# Designing a nanobody against the KH-like domain of GTPase Der

Target, the KH-like domain of GTPase Der from Citrifermentans bemidjiense: KRVTTGELNRVFTQAVDENHAPLSAGRRVKFYFATQVAVKPPSFVVFTNCPEGIHFSYERYIMNRFREAFGFNGTPLKLIFRGRD

Starting nanobody, numbered sequentially along the chain: EVQLAESGGGLVEPGGSLRLSCAASGRTLGIIRMGWGRQAPGKQRELVATINIGGRTKYVDSVKGRFTISRDNAKNTVYLQMNSLKPEDTAVYYCNAKRITADLRESYSWGQGTQVTVSS

Structure prediction before any mutation:
Amino acid sequence: KRVTTGELNRVFTQAVDENHAPLSAGRRVKFYFATQVAVKPPSFVVFTNCPEGIHFSYERYIMNRFREAFGFNGTPLKLIFRGRD
Amino acid sequence: EVQLAESGGGLVEPGGSLRLSCAASGRTLGIIRMGWGRQAPGKQRELVATINIGGRTKYVDSVKGRFTISRDNAKNTVYLQMNSLKPEDTAVYYCNAKRITADLRESYSWGQGTQVTVSS
């Protein structure tokens, strides 16, 4: 299943606003945008200032928000965090 | 493969305006940036304007204030509004797209180009 970039980013932004990411080594984690890069399995790249500082529990939180919003319940998802170009 | 289709080129007098369009089709998943490059005779191709999926734009100095790039978020289409055209803007203008894959590899695609000629 392919999700539009607009809907993906609306859901992503809402999820972050409702539950902010924990600090990473004292730094505020910023998220810039997300894009879908694959459909089998649904895979998403999230651009951030701290790609290696995202807590596993926070990654799971975002994945569950995507599952709920886009109907991926019971589906393996892939989240990939990357620094900004 | 992503296919890029440019339109809107032509002949215009100095000081005039043109609007270029580029539509992406085919393998559009993972496009994170679209833009325009240009190549004048005897010169290397240069990127002149880009826009990413977050809306951030970049321009080379020679076109700042005259060219505006925009994107239709509902479609994989990018536009270049070119105002105050000068003879030195004469070139073939190519649409460009940057894709990222799930293993974070980046690739670039170019269209076939549209001629813009600014007659002196």

All structures here are computer models, and every effect on binding is predicted from them rather than measured.

## CDR3 and its neighbouring loops

What does T101->R/L104->F do in the binder's CDR3? The pair is expected to help, and this design becomes the parent on which further edits are made. L104 lay against target V45 and I80. The larger F104 also reaches target V37, S43 and K78 and makes a backbone hydrogen bond to R82, while binder I100 shifts from target R82 to V37 and V45. R101 only grazes the target, so the ring's fuller cover of a largely nonpolar patch is the likelier cause.

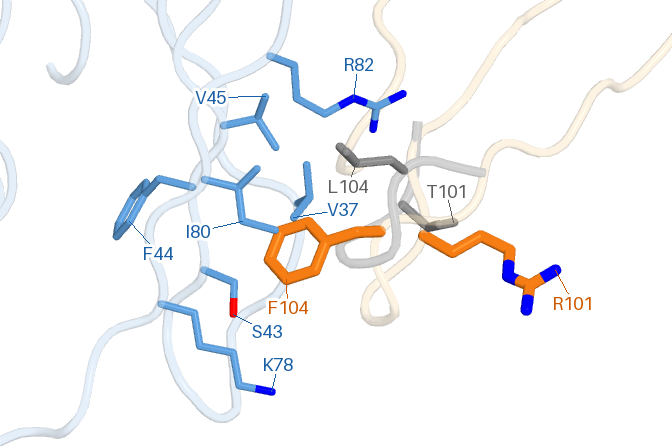
Close-up of T101->R/L104->F with target V37, V45 and I80, showing old side chains in gray, new ones in orange and target residues in blue. Dashes in these pictures mark polar contacts in a single prediction; the text follows the consensus of the predictions, so the two can differ.

How does G54->Y/A102->S, in CDR2 and CDR3, compare? It is about level by the score, so the parent stays. Glycine hardly met target F33, whereas Y54 rests on F33, F47 and R84. S102, like alanine, just brushes target V37 and A38. Binder G30 loses its backbone hydrogen bond to target Q36, perhaps offsetting the added packing.

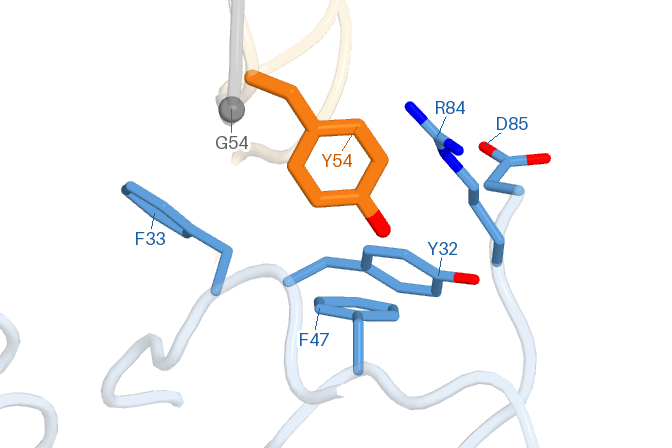
G54->Y beside target F33, F47 and R84.

What about R33->A/A102->V, in CDR1 and CDR3? This design is far less likely to bind, by the model, and has no reliable pose. Binder R33 had only marginal contact with target D85, as did A102 with target V37 and A38. Such light contacts do not explain the drop.

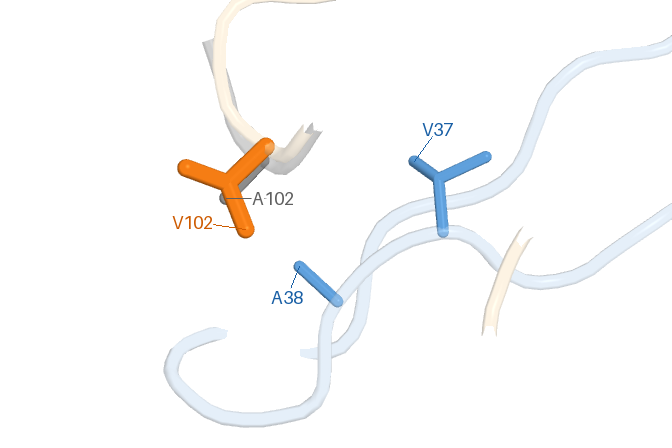
A102->V next to target V37 and A38.

## CDR1 and CDR3 along the target's strands

Can CDR1 take T28->E/I32->L? The edits are expected to hurt badly, and the model cannot place the binder with confidence. T28 hydrogen-bonded to target R2, and I32 leaned on target F47. Glutamate might seem a natural partner for arginine, and leucine a mild swap, but either could be responsible.

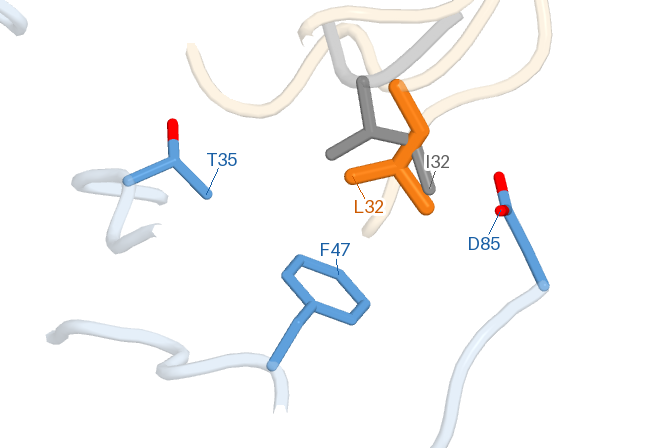
I32->L with target T35, F47 and D85.

And I32->Y alone? The design is expected to be a much weaker binder, with no dependable pose. Here the loss belongs to a single edit. The space against target F47 probably suits compact isoleucine better than a long ring with a polar tip.

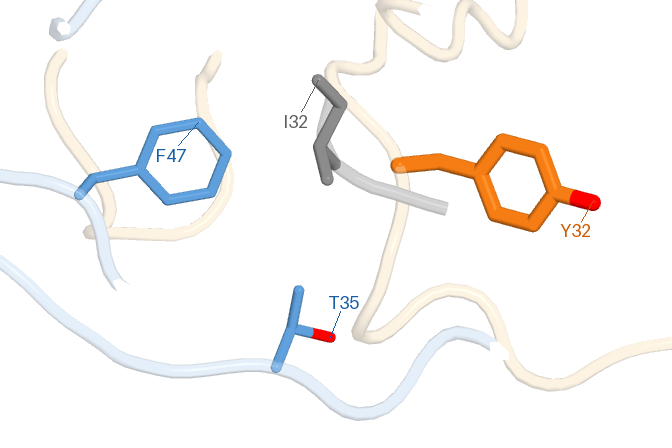
I32->Y laid onto the parent's pose, near target T35 and F47.

Does R101->K in CDR3 matter? By the score it makes no real difference, and R101 stays. Both side chains are positively charged and merely skim target V37, so little changes at the interface.

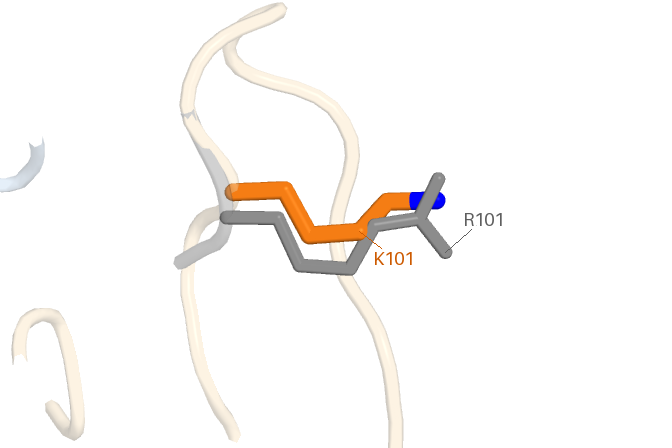
R101->K, with no target residue close enough to draw.

What follows from G30->I/R56->N, in CDR1 and CDR2? The result is far inferior by the score, and its pose is uncertain. G30 bonded backbone to backbone with target Q36, and R56 sat near the like-charged target R84. Removing that repulsion sounds useful, but a branched side chain at 30 may disrupt the close backbone approach.

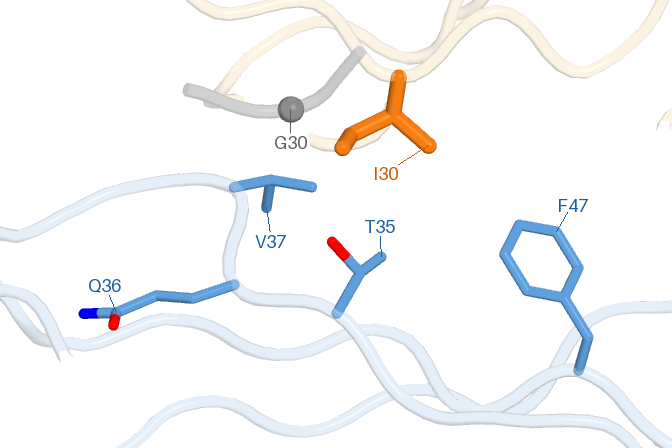
G30->I beside target T35, Q36 and V37.

How does CDR3 respond to A102->M/F104->Y? Binding becomes much less likely, by the model, which finds no convincing pose. Tyrosine would bring a hydroxyl to the patch F104 covered around target V45 and I80. Methionine adds bulk where alanine brushed target V37 and A38. The two effects cannot be separated.

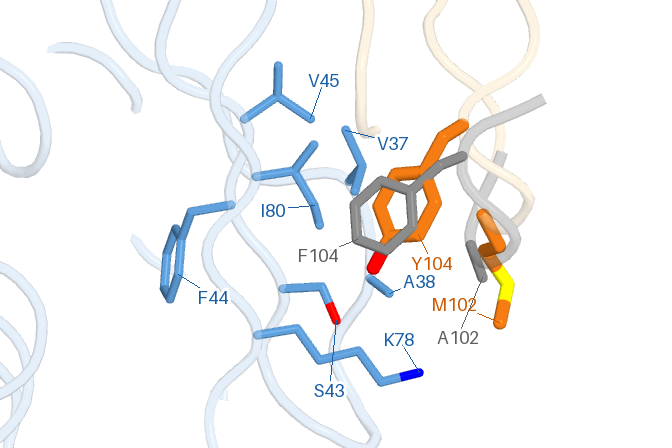
A102->M/F104->Y among target V37, A38, V45 and I80.

What happens with R33->L/F104->K? A much weaker binder is expected, again without a trustworthy pose. Lysine replaces the ring with a charge beside nonpolar residues and target K78, plausibly a poor match. The loss of binder R33 near target D85 may also contribute.

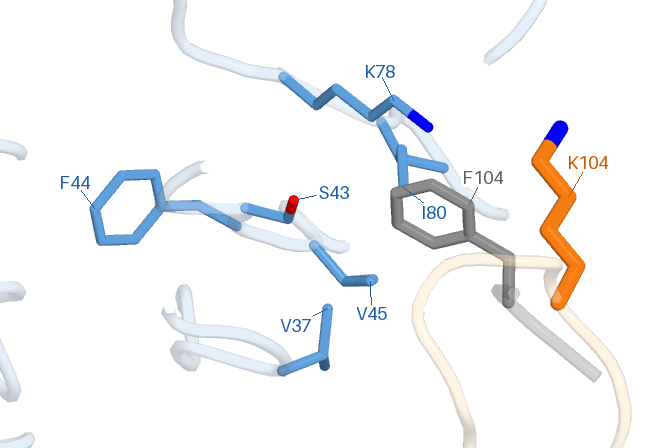
F104->K with target V37, V45, K78 and I80.

## CDR2 near target F33 and R84

What does G54->D do by itself? It is expected to help, and the design becomes the new parent. Where glycine scarcely reached target F33, aspartate packs against it and forms a salt bridge with target R84. A short acidic side chain seems to suit this spot between a ring and a positive charge.

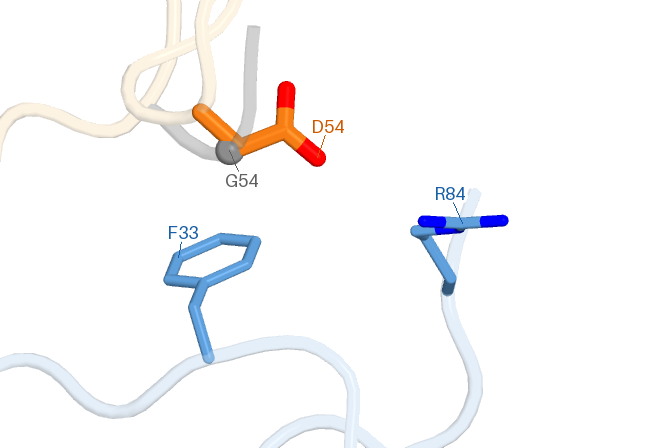
G54->D with target F33 and R84.

How does I53->F/F104->L fare? It is far inferior by the score. F53 keeps isoleucine's contact with target F33 and adds T5. L104, however, retains only target I80 from the ring's broad footprint, and binder I100 lets go of target V45. This again points to F104 as an anchor, though F53 may share the blame.

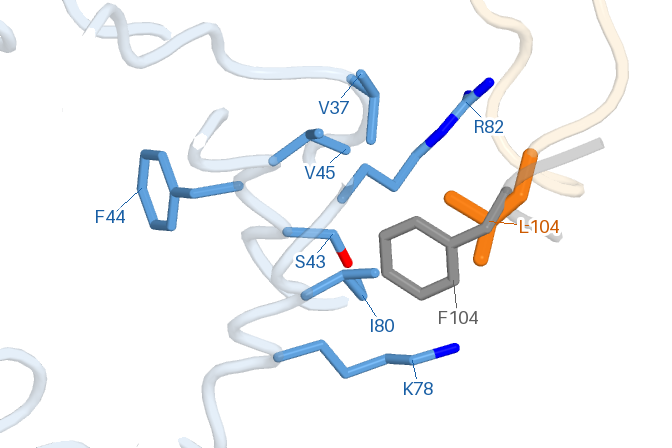
F104->L facing target V37, V45 and I80.

Is D54->N an even trade? The design is less likely to bind, by the model, so D54 stays. Asparagine is nearly the same size and still lies against target F33, but the salt bridge to target R84 is gone. The comparison suggests that the charge itself matters.

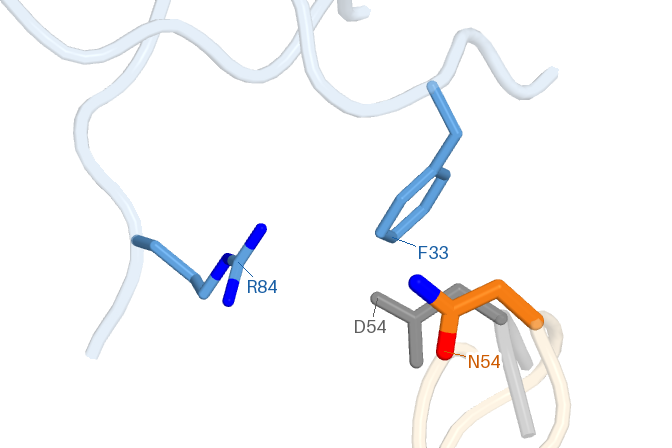
D54->N beside target F33 and R84.

What comes of N52->D/I53->L? This design is expected to be a stronger binder and takes over as the parent. N52 had no lasting contact, whereas D52 gives target R84 a second acidic partner. L53 keeps the packing on target F33 and adds T5. Either gain, or both, could account for the result.

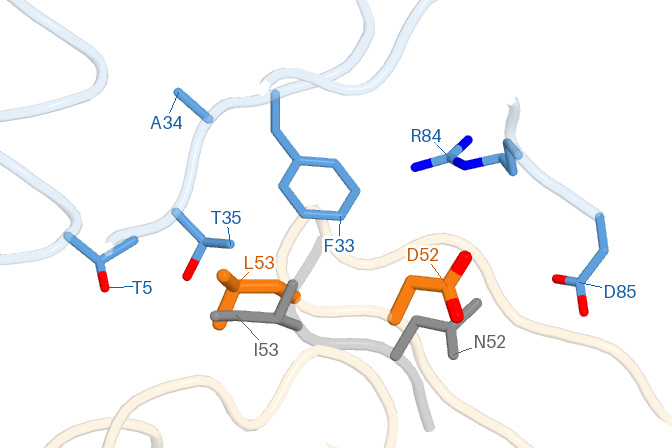
N52->D/I53->L with target T5, F33 and R84.

## Contacts across the three loops

Where does I32->L/R101->F lead? The pair is expected to hurt greatly. In this parent, I32 touches target F33, T35 and F47, but leucine keeps only F47. F101, like arginine, hardly meets target V37. Binder D52 loses its bridge to target R84, and F104 loses target S43 and K78, despite a new bridge from binder E106 to target R82. Both designs with L32 fare poorly, hinting that isoleucine's shape matters.

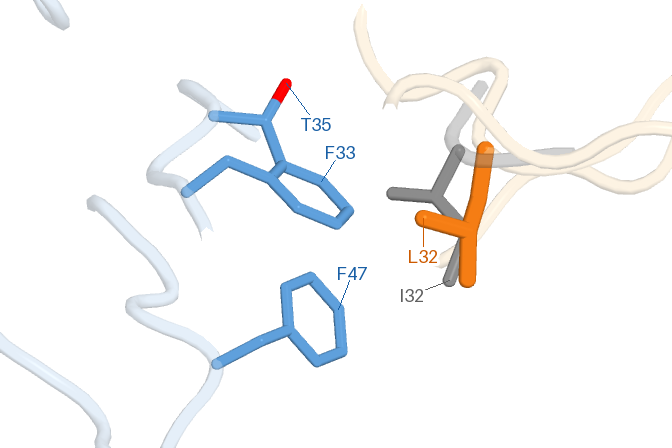
I32->L against target F33, T35 and F47.

What is the effect of G30->H/L53->E? The design is far less likely to bind, by the model, and cannot be placed reliably. Histidine adds bulk at the backbone bond to target Q36, while glutamate puts a charge where leucine lay on target T5 and F33. Either could unsettle the fit.

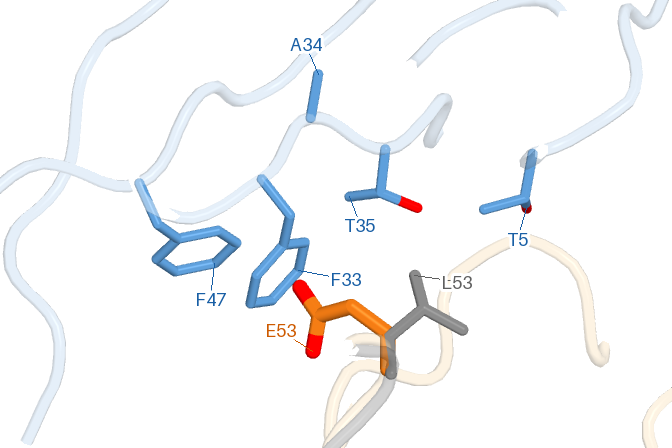
L53->E laid onto the parent's pose, near target T5, F33 and T35.

How about D54->Q/R56->Q in CDR2? By the score, it is far inferior. Both glutamines hydrogen-bond to target R84, and the like-charge pairing at 56 disappears. Q54 keeps target F33 and adds packing and a hydrogen bond to the backbone of target Y32, while binder T28 bonds to target R2. These neutral contacts apparently cannot replace the D54 salt bridge and the packing of R56 on target R84.

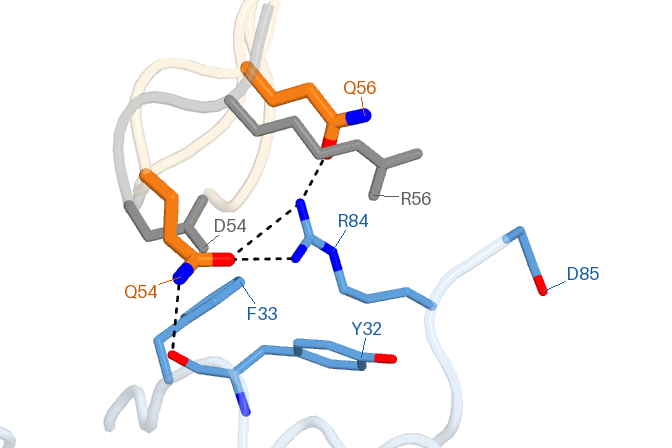
D54->Q/R56->Q with target Y32, F33 and R84.

What does D54->Y/K98->H do across CDR2 and CDR3? It is expected to give a much weaker binder. Y54 rests on target F33 and R84, but both D54's and D52's salt bridges to R84 are lost. H98 also gives up lysine's bridge to target D85. Binder E106 pairs with target R82, evidently too little to compensate.

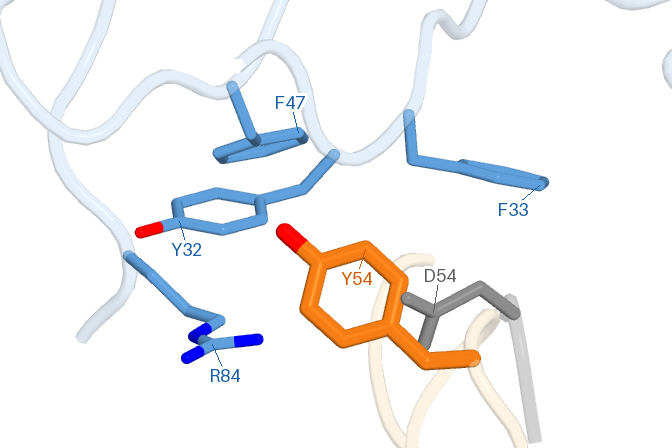
D54->Y beside target F33, F47 and R84.

And L29->Q/D54->W, in CDR1 and CDR2? These edits are expected to hurt severely. L29 spanned target R2, Q36, V37 and A38, whereas glutamine hydrogen-bonds to R2 and packs only against V37. W54 touches target N9 and F33, but neither it nor binder D52 bridges to R84. Binder E106 again pairs with target R82. Lost packing and lost charge pairing may both count.

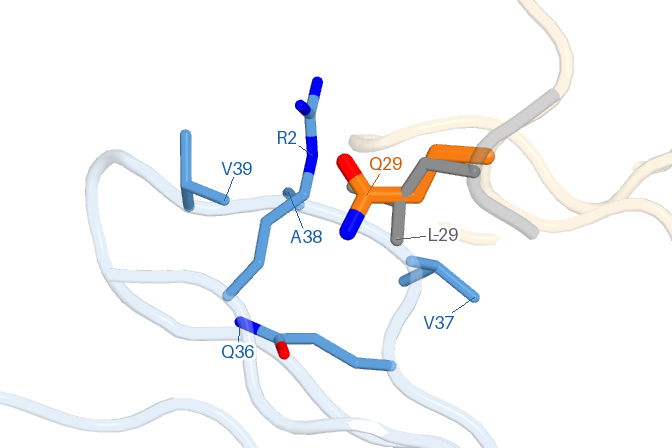
L29->Q with target R2, Q36, V37 and A38.

## What this target wants

The best design carries N52->D/I53->L/G54->D/T101->R/L104->F. It has a confidently modelled interface and is expected to be a far stronger binder than the start.

Its sequence: EVQLAESGGGLVEPGGSLRLSCAASGRTLGIIRMGWGRQAPGKQRELVATIDLDGRTKYVDSVKGRFTISRDNAKNTVYLQMNSLKPEDTAVYYCNAKRIRADFRESYSWGQGTQVTVSS

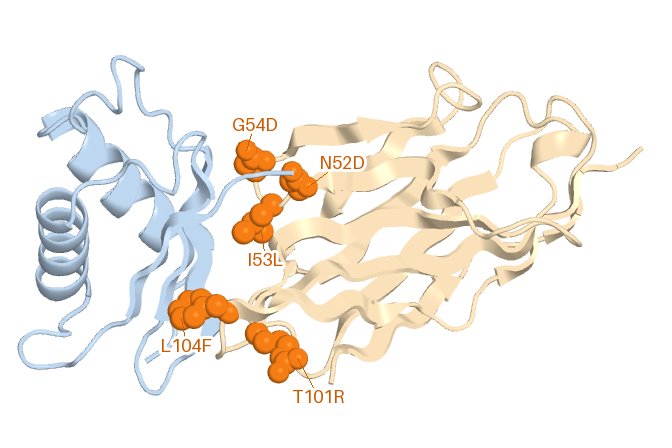
The whole final complex, with the target in pale blue, the binder in pale orange and side chains that differ from the start as orange spheres.

The predictions favor nonpolar cover for the target's strands. Phenylalanine at binder 104 spans target V37, V45 and I80, with I100 alongside. L29 covers target Q36 to A38, I32 meets target F33, T35 and F47, and L53 rests on target T5 and F33. Glycine at 30 appears to leave room for the backbone bond to target Q36.

They also favor complementary charges at the target's C-terminal end: aspartates at binder 52 and 54 for target R84, and R33 and K98 for target D85. Single edits support D54 and I32 most directly, while position 101 accepts arginine or lysine.

The predictions argue against tyrosine at 32 and against removing the charge at 54. Less certainly, since these came in pairs of edits, they discourage bulk at 30 or 102, polar side chains at 29 or 53, and replacing R33 or F104. Extra hydrogen bonds or larger rings are not expected to make up for lost salt bridges and close packing.